Side-chain preferences of a minibinder against Cytolysin Src-1-like

A proline in a proline-rich loop is the landmark of this site on Cytolysin Src-1-like, a protein from teleost fish. Around it, the target presents several loop arginines and a patch of hydrophobic side chains.

The target sequence, possibly one domain of the full protein, is: MHWDQNAFSPSNSLRPAKMPENAEAVSATLTTNRNCTIELTNVTTGYCLINPKVYMSSGFCYHPPQPTVRTTKTEVCSFTKDDDTATGAVGVLTYDLFHMQSRVCSERMAIMFSVPYDYNFYKNWLGVGVFEVARACDKQLYNHMYKEKDFSKFVRSEASGSGVEYKAQHVDLRATMSNVGKSIIKVELYDKMGH

The starting minibinder, 81 residues long, is: NLTKGELKMEEKKEKKLRKIYNAIHDVLLDFIVLKFKLEKNGDDPELIELVQDIVETIEAMERVVSKPLYKTKHRIEKANK

A model of the two together, with the target as the first chain:
């Protein structure tokens, strides 16, 4: 008889609720003096960001990227230096640009970030770009975006608060990066509108 | 630091986790496309809501696998430096 007063049942533990996140809240959970929190907003109507990949030149992925960034959604991930080291949080995050109407996934967006340890010699750097989907998320991509001068598929800038914009064939990327050790990057993806 | 035997075990764990992740991800894409097309067609809102619940459930499954996958990858990368 024990009745269905399951109005008192515990929350459904089979699927934990995913609360909306913002970069400031996630950044506050990091205890290192060198870390990077990325807030990525999908402003497009036709693309879903999928298949996140991370390459770390220094440090590691702390708050993993969400499996997707669906249209209108904002998702957050973070990266931090190795504990008890004089190192930074440096790497590349990629997402594939999945065009839902056509089921075509031919392009890969990339976000390069460098939060170095030694600010006497180095500065925070941000890069954003769009590559063919076959472009691996690896050391070569990081080196390309951080130090090479072929800007056909990406832009980079020292973190200054003014941000960068990369206009690709089908989407536009806009991004900013704070110039501090606990750094926040905000990236927005737009449909191609000729801005 | 990992010994050679521990590194081999971590690499096996990473491959297992990646296989699970990829299987979940493939299913996720199908339901994302389904939801998108149902919405564009103006289909039954109850069906759209159920599909949205499925998408969110599969995303939760992928998140559960993602955390250990990133930890395992980090241990392997550190050992190979």
């Amino acid at each position: 008889m024990h009745w269905d007063q399951n109005a008192f049942s515990p929350s459904n533990s089979l699927r934990p609720a995913k609360m909306p996140e913002n970069a400031e809240a996630v950044s506050a959970t990091l205890t290192t003096n060198r870390n990077c929190t990325i807030e990525l907003t999908n402003v497009t109507t036709g693309y879903c960001l999928i298949n996140p990949k991370v390459y770390m030149s220094s440090g590691f992925c702390y708050h993993p990227p969400q499996p997707t960034v669906r249209t209108t959604k904002t998702e957050v991930c973070s990266f931090t230096k190795d504990d008890d080291t004089a190192t930074g949080a440096v790497g590349v995050l990629t997402y594939d640009l999945f065009h839902m109407q056509s089921r075509v996934c031919s392009e890969r967006m990339a976000i390069m970030f460098s939060v170095p340890y030694d600010y006497n010699f180095y500065k925070n750097w941000l890069g954003v770009g769009v590559f063919e989907v076959a472009r691996a998320c690896d050391k070569q991509l990081y080196n390309h975006m951080y130090k090479e001068k072929d800007f056909s598929k990406f832009v980079r800038s020292e973190a200054s608060g003014s941000g960068v914009e990369y206009k690709a064939q089908h989407v536009d990327l806009r991004a900013t990066m704070s110039n501090v050790g606990k750094s926040i990057i905000k990236v927005e993806l737009y449909d191609k509108m000729g801005h | 630091n990992l010994t050679k035997g521990e590194l081999k075990m971590e690499e096996k764990k990473e491959k297992k986790l990646r296989k699970i992740y990829n299987a979940i991800h493939d299913v996720l894409l199908d339901f994302i496309v389904l939801k998108f097309k149902l919405e564009k067609n103006g289909d039954d809102p109850e069906l759209i809501e159920l599909v949205q619940d499925i998408v969110e459930t599969i995303e939760a499954m992928e998140r559960v696998v993602s955390k250990p996958l990133y930890k395992t990858k980090h241990r392997i990368e550190k050992a190979n430096k």

In this design, binder helix 1 lays Leu29, Ile32, Val33 and Phe36 across a target surface that includes Ile50, Phe98 and Met100. Helix 2 runs past the target's Arg15 and Arg70 and along its Pro67 loop. All structures and changes in binding here come from computation, not measurement. Each mutant is made from, and compared with, the best design so far, called the parent sequence. Edited residues always belong to the binder.

The first mutant puts tryptophan in place of Phe36 on helix 1, and predicted affinity is about the same. Either ring rests on the target's Met100 and Gln101, so the larger one appears to offer no net advantage. Phenylalanine stays.

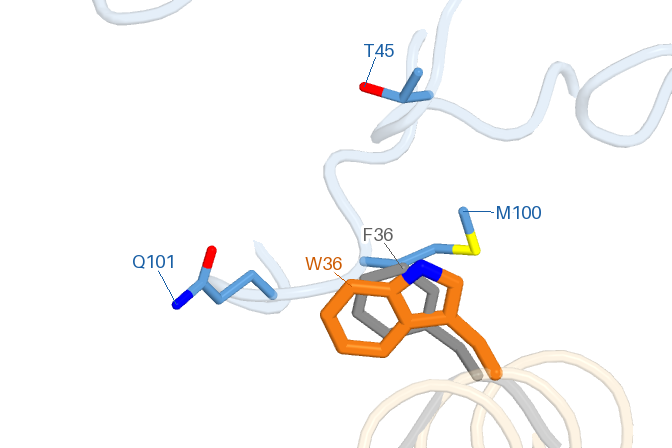
Tryptophan (orange) in place of Phe36 (gray), with target residues Thr45, Met100 and Gln101 in blue. Here and below, any dashes link polar atoms that lie close in one sampled model; only those that persist from model to model count as bonds in the text.

With lysine in place of Arg63 on helix 2, predicted affinity is much higher. The arginine lies against the target's Lys18, Gln66 and Pro67. Lysine keeps the latter two, leaves Lys18 and forms a salt bridge with the target's Glu75. Trading a positive neighbour for a negative partner plausibly helps, though other contacts change too: binder Tyr21 reaches target Pro67, and binder Leu29 reaches target Phe98. This becomes the parent sequence.

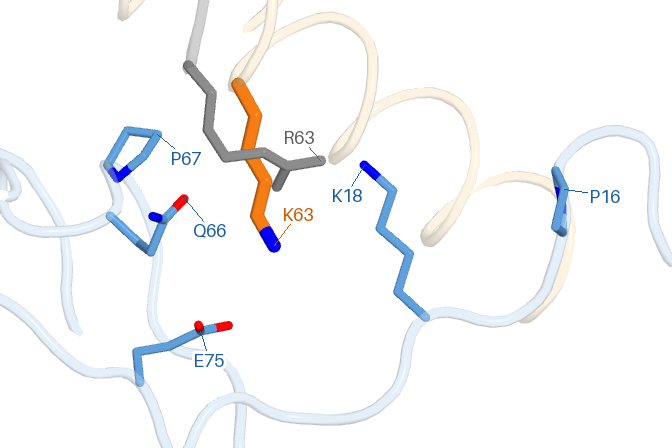
Lysine in place of Arg63, with target Lys18, Gln66, Pro67 and Glu75.

A mutant with asparagine in place of Val55, aspartate in place of Glu59 and proline in place of Glu62 comes out behind in the prediction. Positions 55 and 59 still engage the target's Arg70, but position 62 loses its hydrogen bond to target Thr68. The binder shifts, and its Lys63 loses the salt bridge. Proline tends to disturb helices, which makes it a suspect, although the three edits cannot be separated.

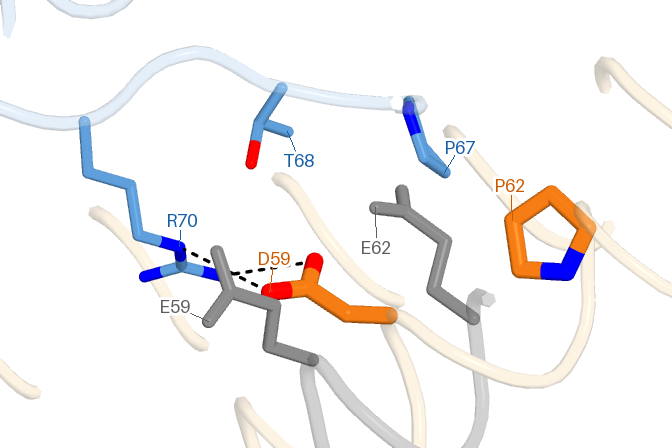
Aspartate in place of Glu59 and proline in place of Glu62, with target Pro67, Thr68 and Arg70.

For tryptophan in place of Glu56 on helix 2, the predicted effect is strongly negative. The glutamate only grazes the target's Arg15 and Arg70, whereas tryptophan presses against its Arg15 and Pro16. The binder moves, and its Tyr21, Leu29 and Val55 all lose contacts. A bulky, neutral ring probably fits poorly where an acid sits between arginines.

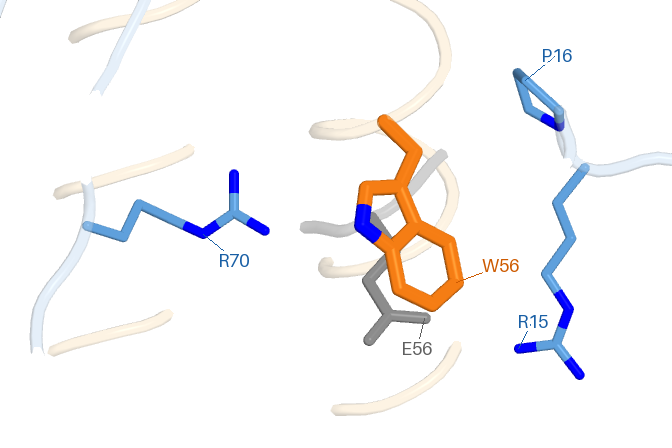
Tryptophan in place of Glu56, with target Arg15, Pro16 and Arg70.

Glutamate in place of Lys8 leaves predicted affinity essentially unchanged. Neither side chain at this helix 1 position makes lasting contact with the target, which may be why reversing the charge matters so little. The edit is not kept.

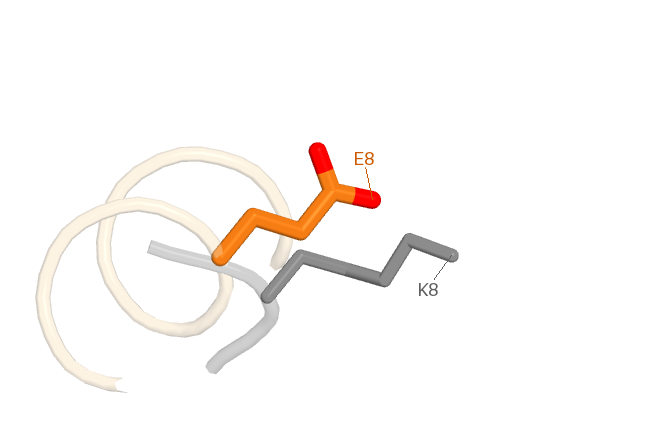
Glutamate in place of Lys8, with no target residue near enough to draw.

Tryptophan in place of Ser66 on helix 2 comes out ahead in the prediction. Serine touches only the target's Pro67, while tryptophan also covers its Pro52 and hydrogen-bonds to the backbone of its Pro65. Aromatic faces stack well on proline rings, and the indole NH can donate to a backbone carbonyl, so both features may contribute. The edit joins the parent sequence.

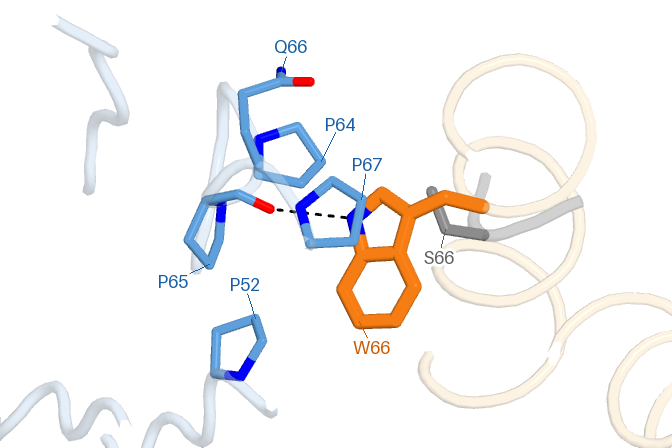
Tryptophan in place of Ser66, with target Pro52, Pro64, Pro65 and Pro67.

Combining alanine in place of Val33, asparagine in place of Glu62 and alanine in place of Trp66 has a roughly neutral predicted effect. Binder Ala33 still meets target Phe98 and Arg103, but position 62 gives up its hydrogen bond and position 66 disengages. The binder resettles, bringing its His25 against the target's Asn51 and Pro67. That might offset the missing tryptophan, but the contacts do not settle the matter. The parent sequence stands.

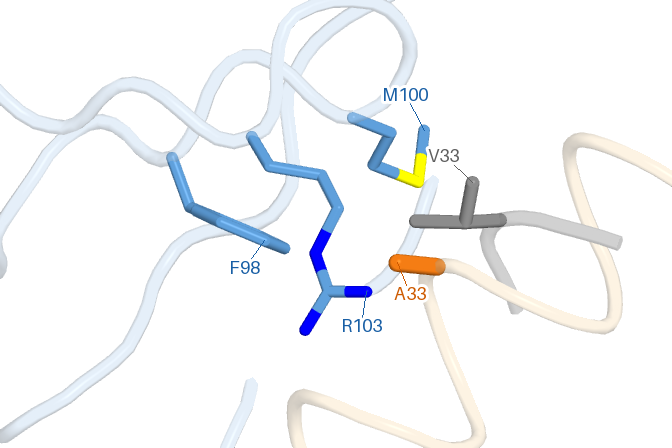
Alanine in place of Val33, with target Phe98, Met100 and Arg103.

With glutamate in place of Gln52 on helix 2, the prediction is about level. Glutamine merely brushes the target's Arg70, and glutamate forms a salt bridge with it. That arginine already pairs with binder Glu59, so another acid may add little. The edit is set aside.

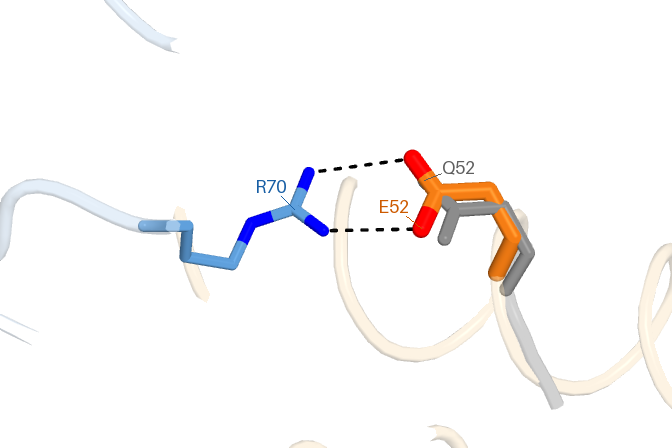
Glutamate in place of Gln52, with target Arg70.

Glutamate in place of Val64 makes no appreciable difference to predicted affinity. Although it is next to binder residue 63, this position has no consistent target partner with either side chain. Valine remains.

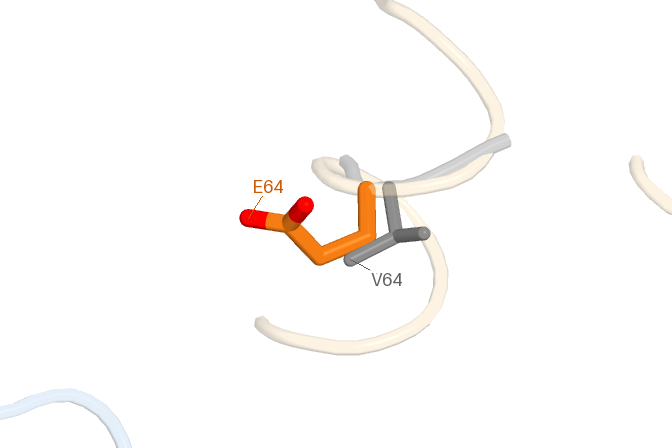
Glutamate in place of Val64, with no target residue close enough to appear.

The next mutant has phenylalanine in place of Leu29, tyrosine in place of Phe36 and aspartate in place of Glu59, and its predicted affinity is much lower. All three positions keep their partners, and the tyrosine even adds a hydrogen bond to target Gln101, so the contacts do not explain the drop. Crowding at position 29 or the shorter reach of aspartate are possibilities only.

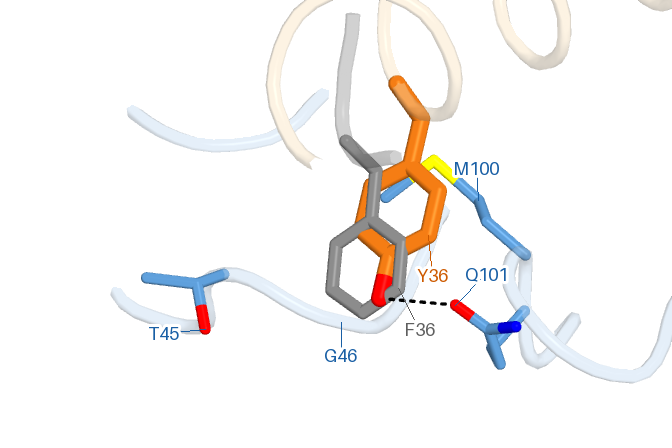
Tyrosine in place of Phe36, with target Thr45, Gly46, Met100 and Gln101.

Proline in place of Glu49 comes out about even in the prediction. Neither residue holds a contact with the target, and the position lies early in helix 2, where proline is generally easier to accommodate than in mid-helix. It is not carried forward.

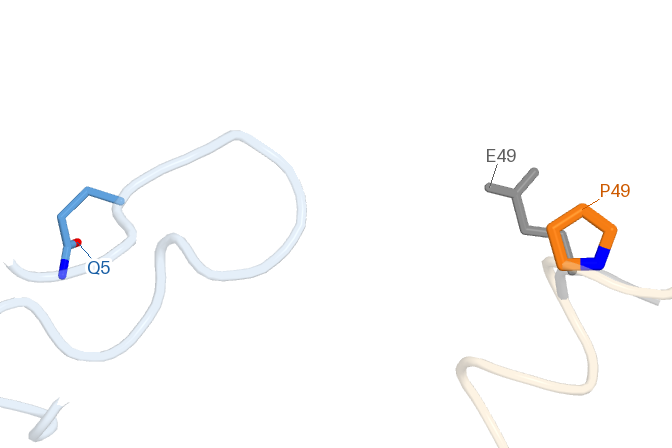
Proline in place of Glu49, with target Gln5.

Tyrosine in place of Leu29, tyrosine in place of Lys63 and arginine in place of Tyr70 together fall far behind in the prediction. Position 29 keeps target Ile50 but loses Phe98. Position 63 exchanges its salt bridge for contact with target Gln66. The new arginine touches only target Pro64, where the old ring also covers Cys61 and Pro65. Any of these losses could matter, and this is another poor result involving an aromatic at position 29.

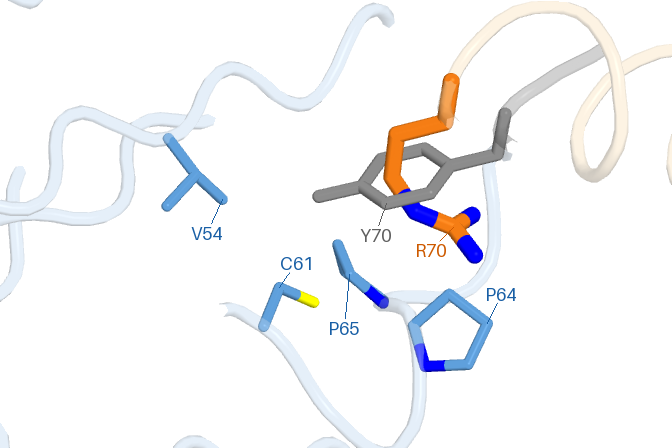
Arginine in place of Tyr70, with target Val54, Cys61, Pro64 and Pro65.

For histidine in place of Lys63, the predicted effect is close to nil. The salt bridge to target Glu75 disappears, replaced by a hydrogen bond to target Gln66 and contact with its neighbour Pro67. The bridge therefore seems dispensable when the side chain engages the loop in this way. The parent sequence keeps lysine.

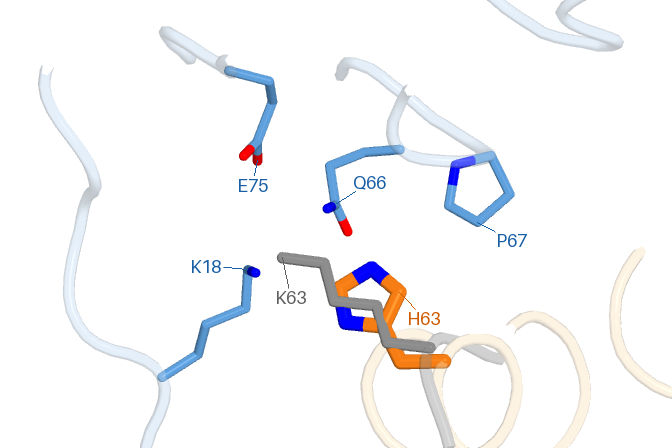
Histidine in place of Lys63, with target Lys18, Gln66, Pro67 and Glu75.

Predicted affinity holds about steady with glutamine in place of Ile32 on helix 1. Isoleucine sits against the target's Arg70 and Met100, and glutamine against its Cys48 and Met100. A polar residue with some aliphatic length can apparently fill this space too. Isoleucine is retained.

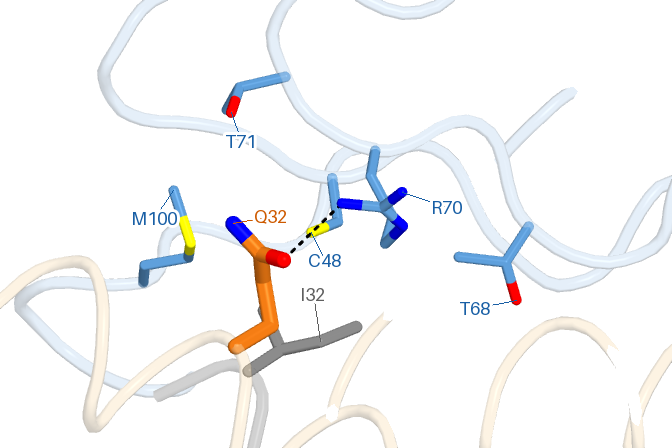
Glutamine in place of Ile32, with target Cys48, Thr68, Arg70 and Met100.

With glutamate in place of Gln52, arginine in place of Lys63 and methionine in place of Tyr70, the predicted effect is positive. Binder Glu52 pairs with target Arg70. The arginine preserves the salt bridge to target Glu75, lies along target Gln66 and Pro67, and hydrogen-bonds to that glutamine and the backbone of target Thr68, despite the like charge of target Lys18 nearby. Methionine retains only target Pro64, while binder His74 gains contact with target Phe60.

Unlike the starting arginine at position 63, this one reaches the target's Glu75, which suggests that placement matters as much as identity. Still, no single edit can take the credit, and glutamate at 52 is neutral alone. All three enter the parent sequence.

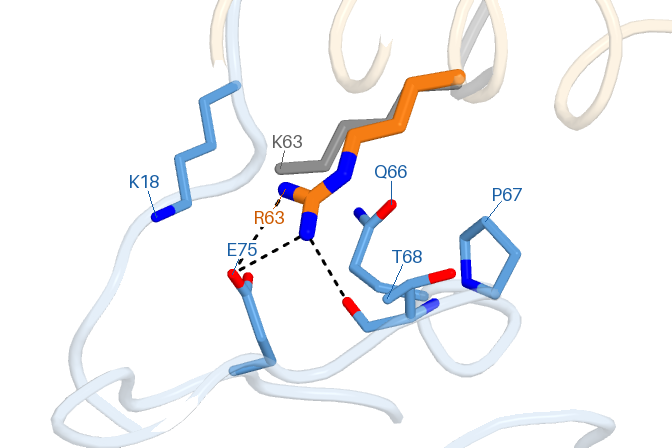
Arginine in place of Lys63, with target Lys18, Gln66, Pro67, Thr68 and Glu75.

A mutant carrying serine in place of Phe36, serine in place of Trp66 and valine in place of Ile76 has far lower predicted affinity. Position 36 loses target Gln101, position 66 lets go of the target's prolines, and the binder shifts. Position 76 has no regular partner before or after. Removing an aromatic from each helix at once is a likely cause, though the shares are unknown.

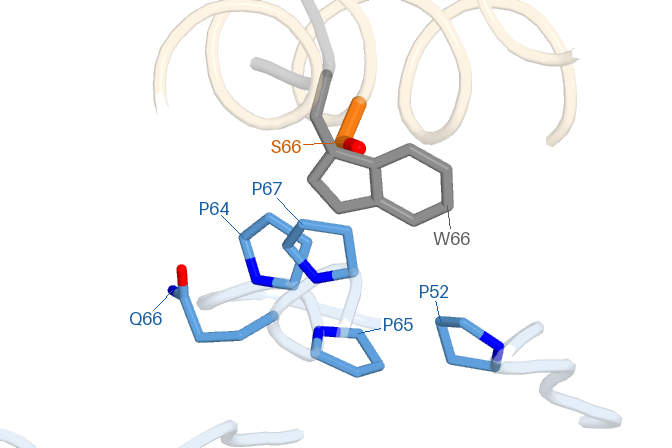
Serine in place of Trp66, with target Pro52, Pro64, Pro65 and Pro67.

The best design overall is the mutant with Glu52, Arg63 and Met70, which also inherits Trp66. Because position 63 has returned to arginine, it differs from the start only at 52, 66 and 70. Its predicted affinity is much higher than that of the starting design, and its interface is modelled with confidence.

Its sequence is: NLTKGELKMEEKKEKKLRKIYNAIHDVLLDFIVLKFKLEKNGDDPELIELVEDIVETIEAMERVVWKPLMKTKHRIEKANK

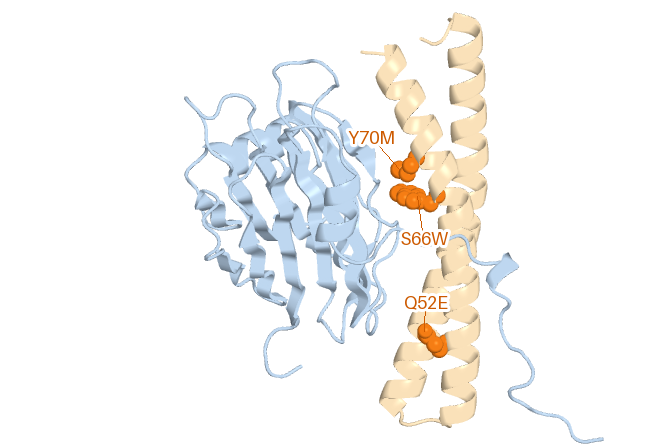
The final complex, with the target in pale blue, the binder in pale orange and side chains that differ from the start as orange spheres.

The predictions favor a binder that covers both the proline-rich loop and the hydrophobic patch. At the loop, tryptophan at binder position 66 improves on serine, although one shifted design manages with alanine. Position 63 does well with a positive side chain that reaches target Glu75, and also accepts histidine. Tyrosine or methionine at position 70 covers target Pro64. On the patch, the favored binder has leucine at 29 and an aromatic at 36, either phenylalanine or tryptophan, with more latitude at 32 and 33. Glutamates at 56 and 59 complement the target's Arg15 and Arg70, and another at 52 is compatible without helping alone.

The clearest thing to avoid is tryptophan at binder position 56. On the weaker evidence of combined edits, the predictions also disfavor aromatics at 29, aspartate at 59, proline at 62, tyrosine at 63 alongside arginine at 70, and shrinking 36 and 66 together. The edits tried away from the interface, at 8, 49 and 64, bring no predicted benefit.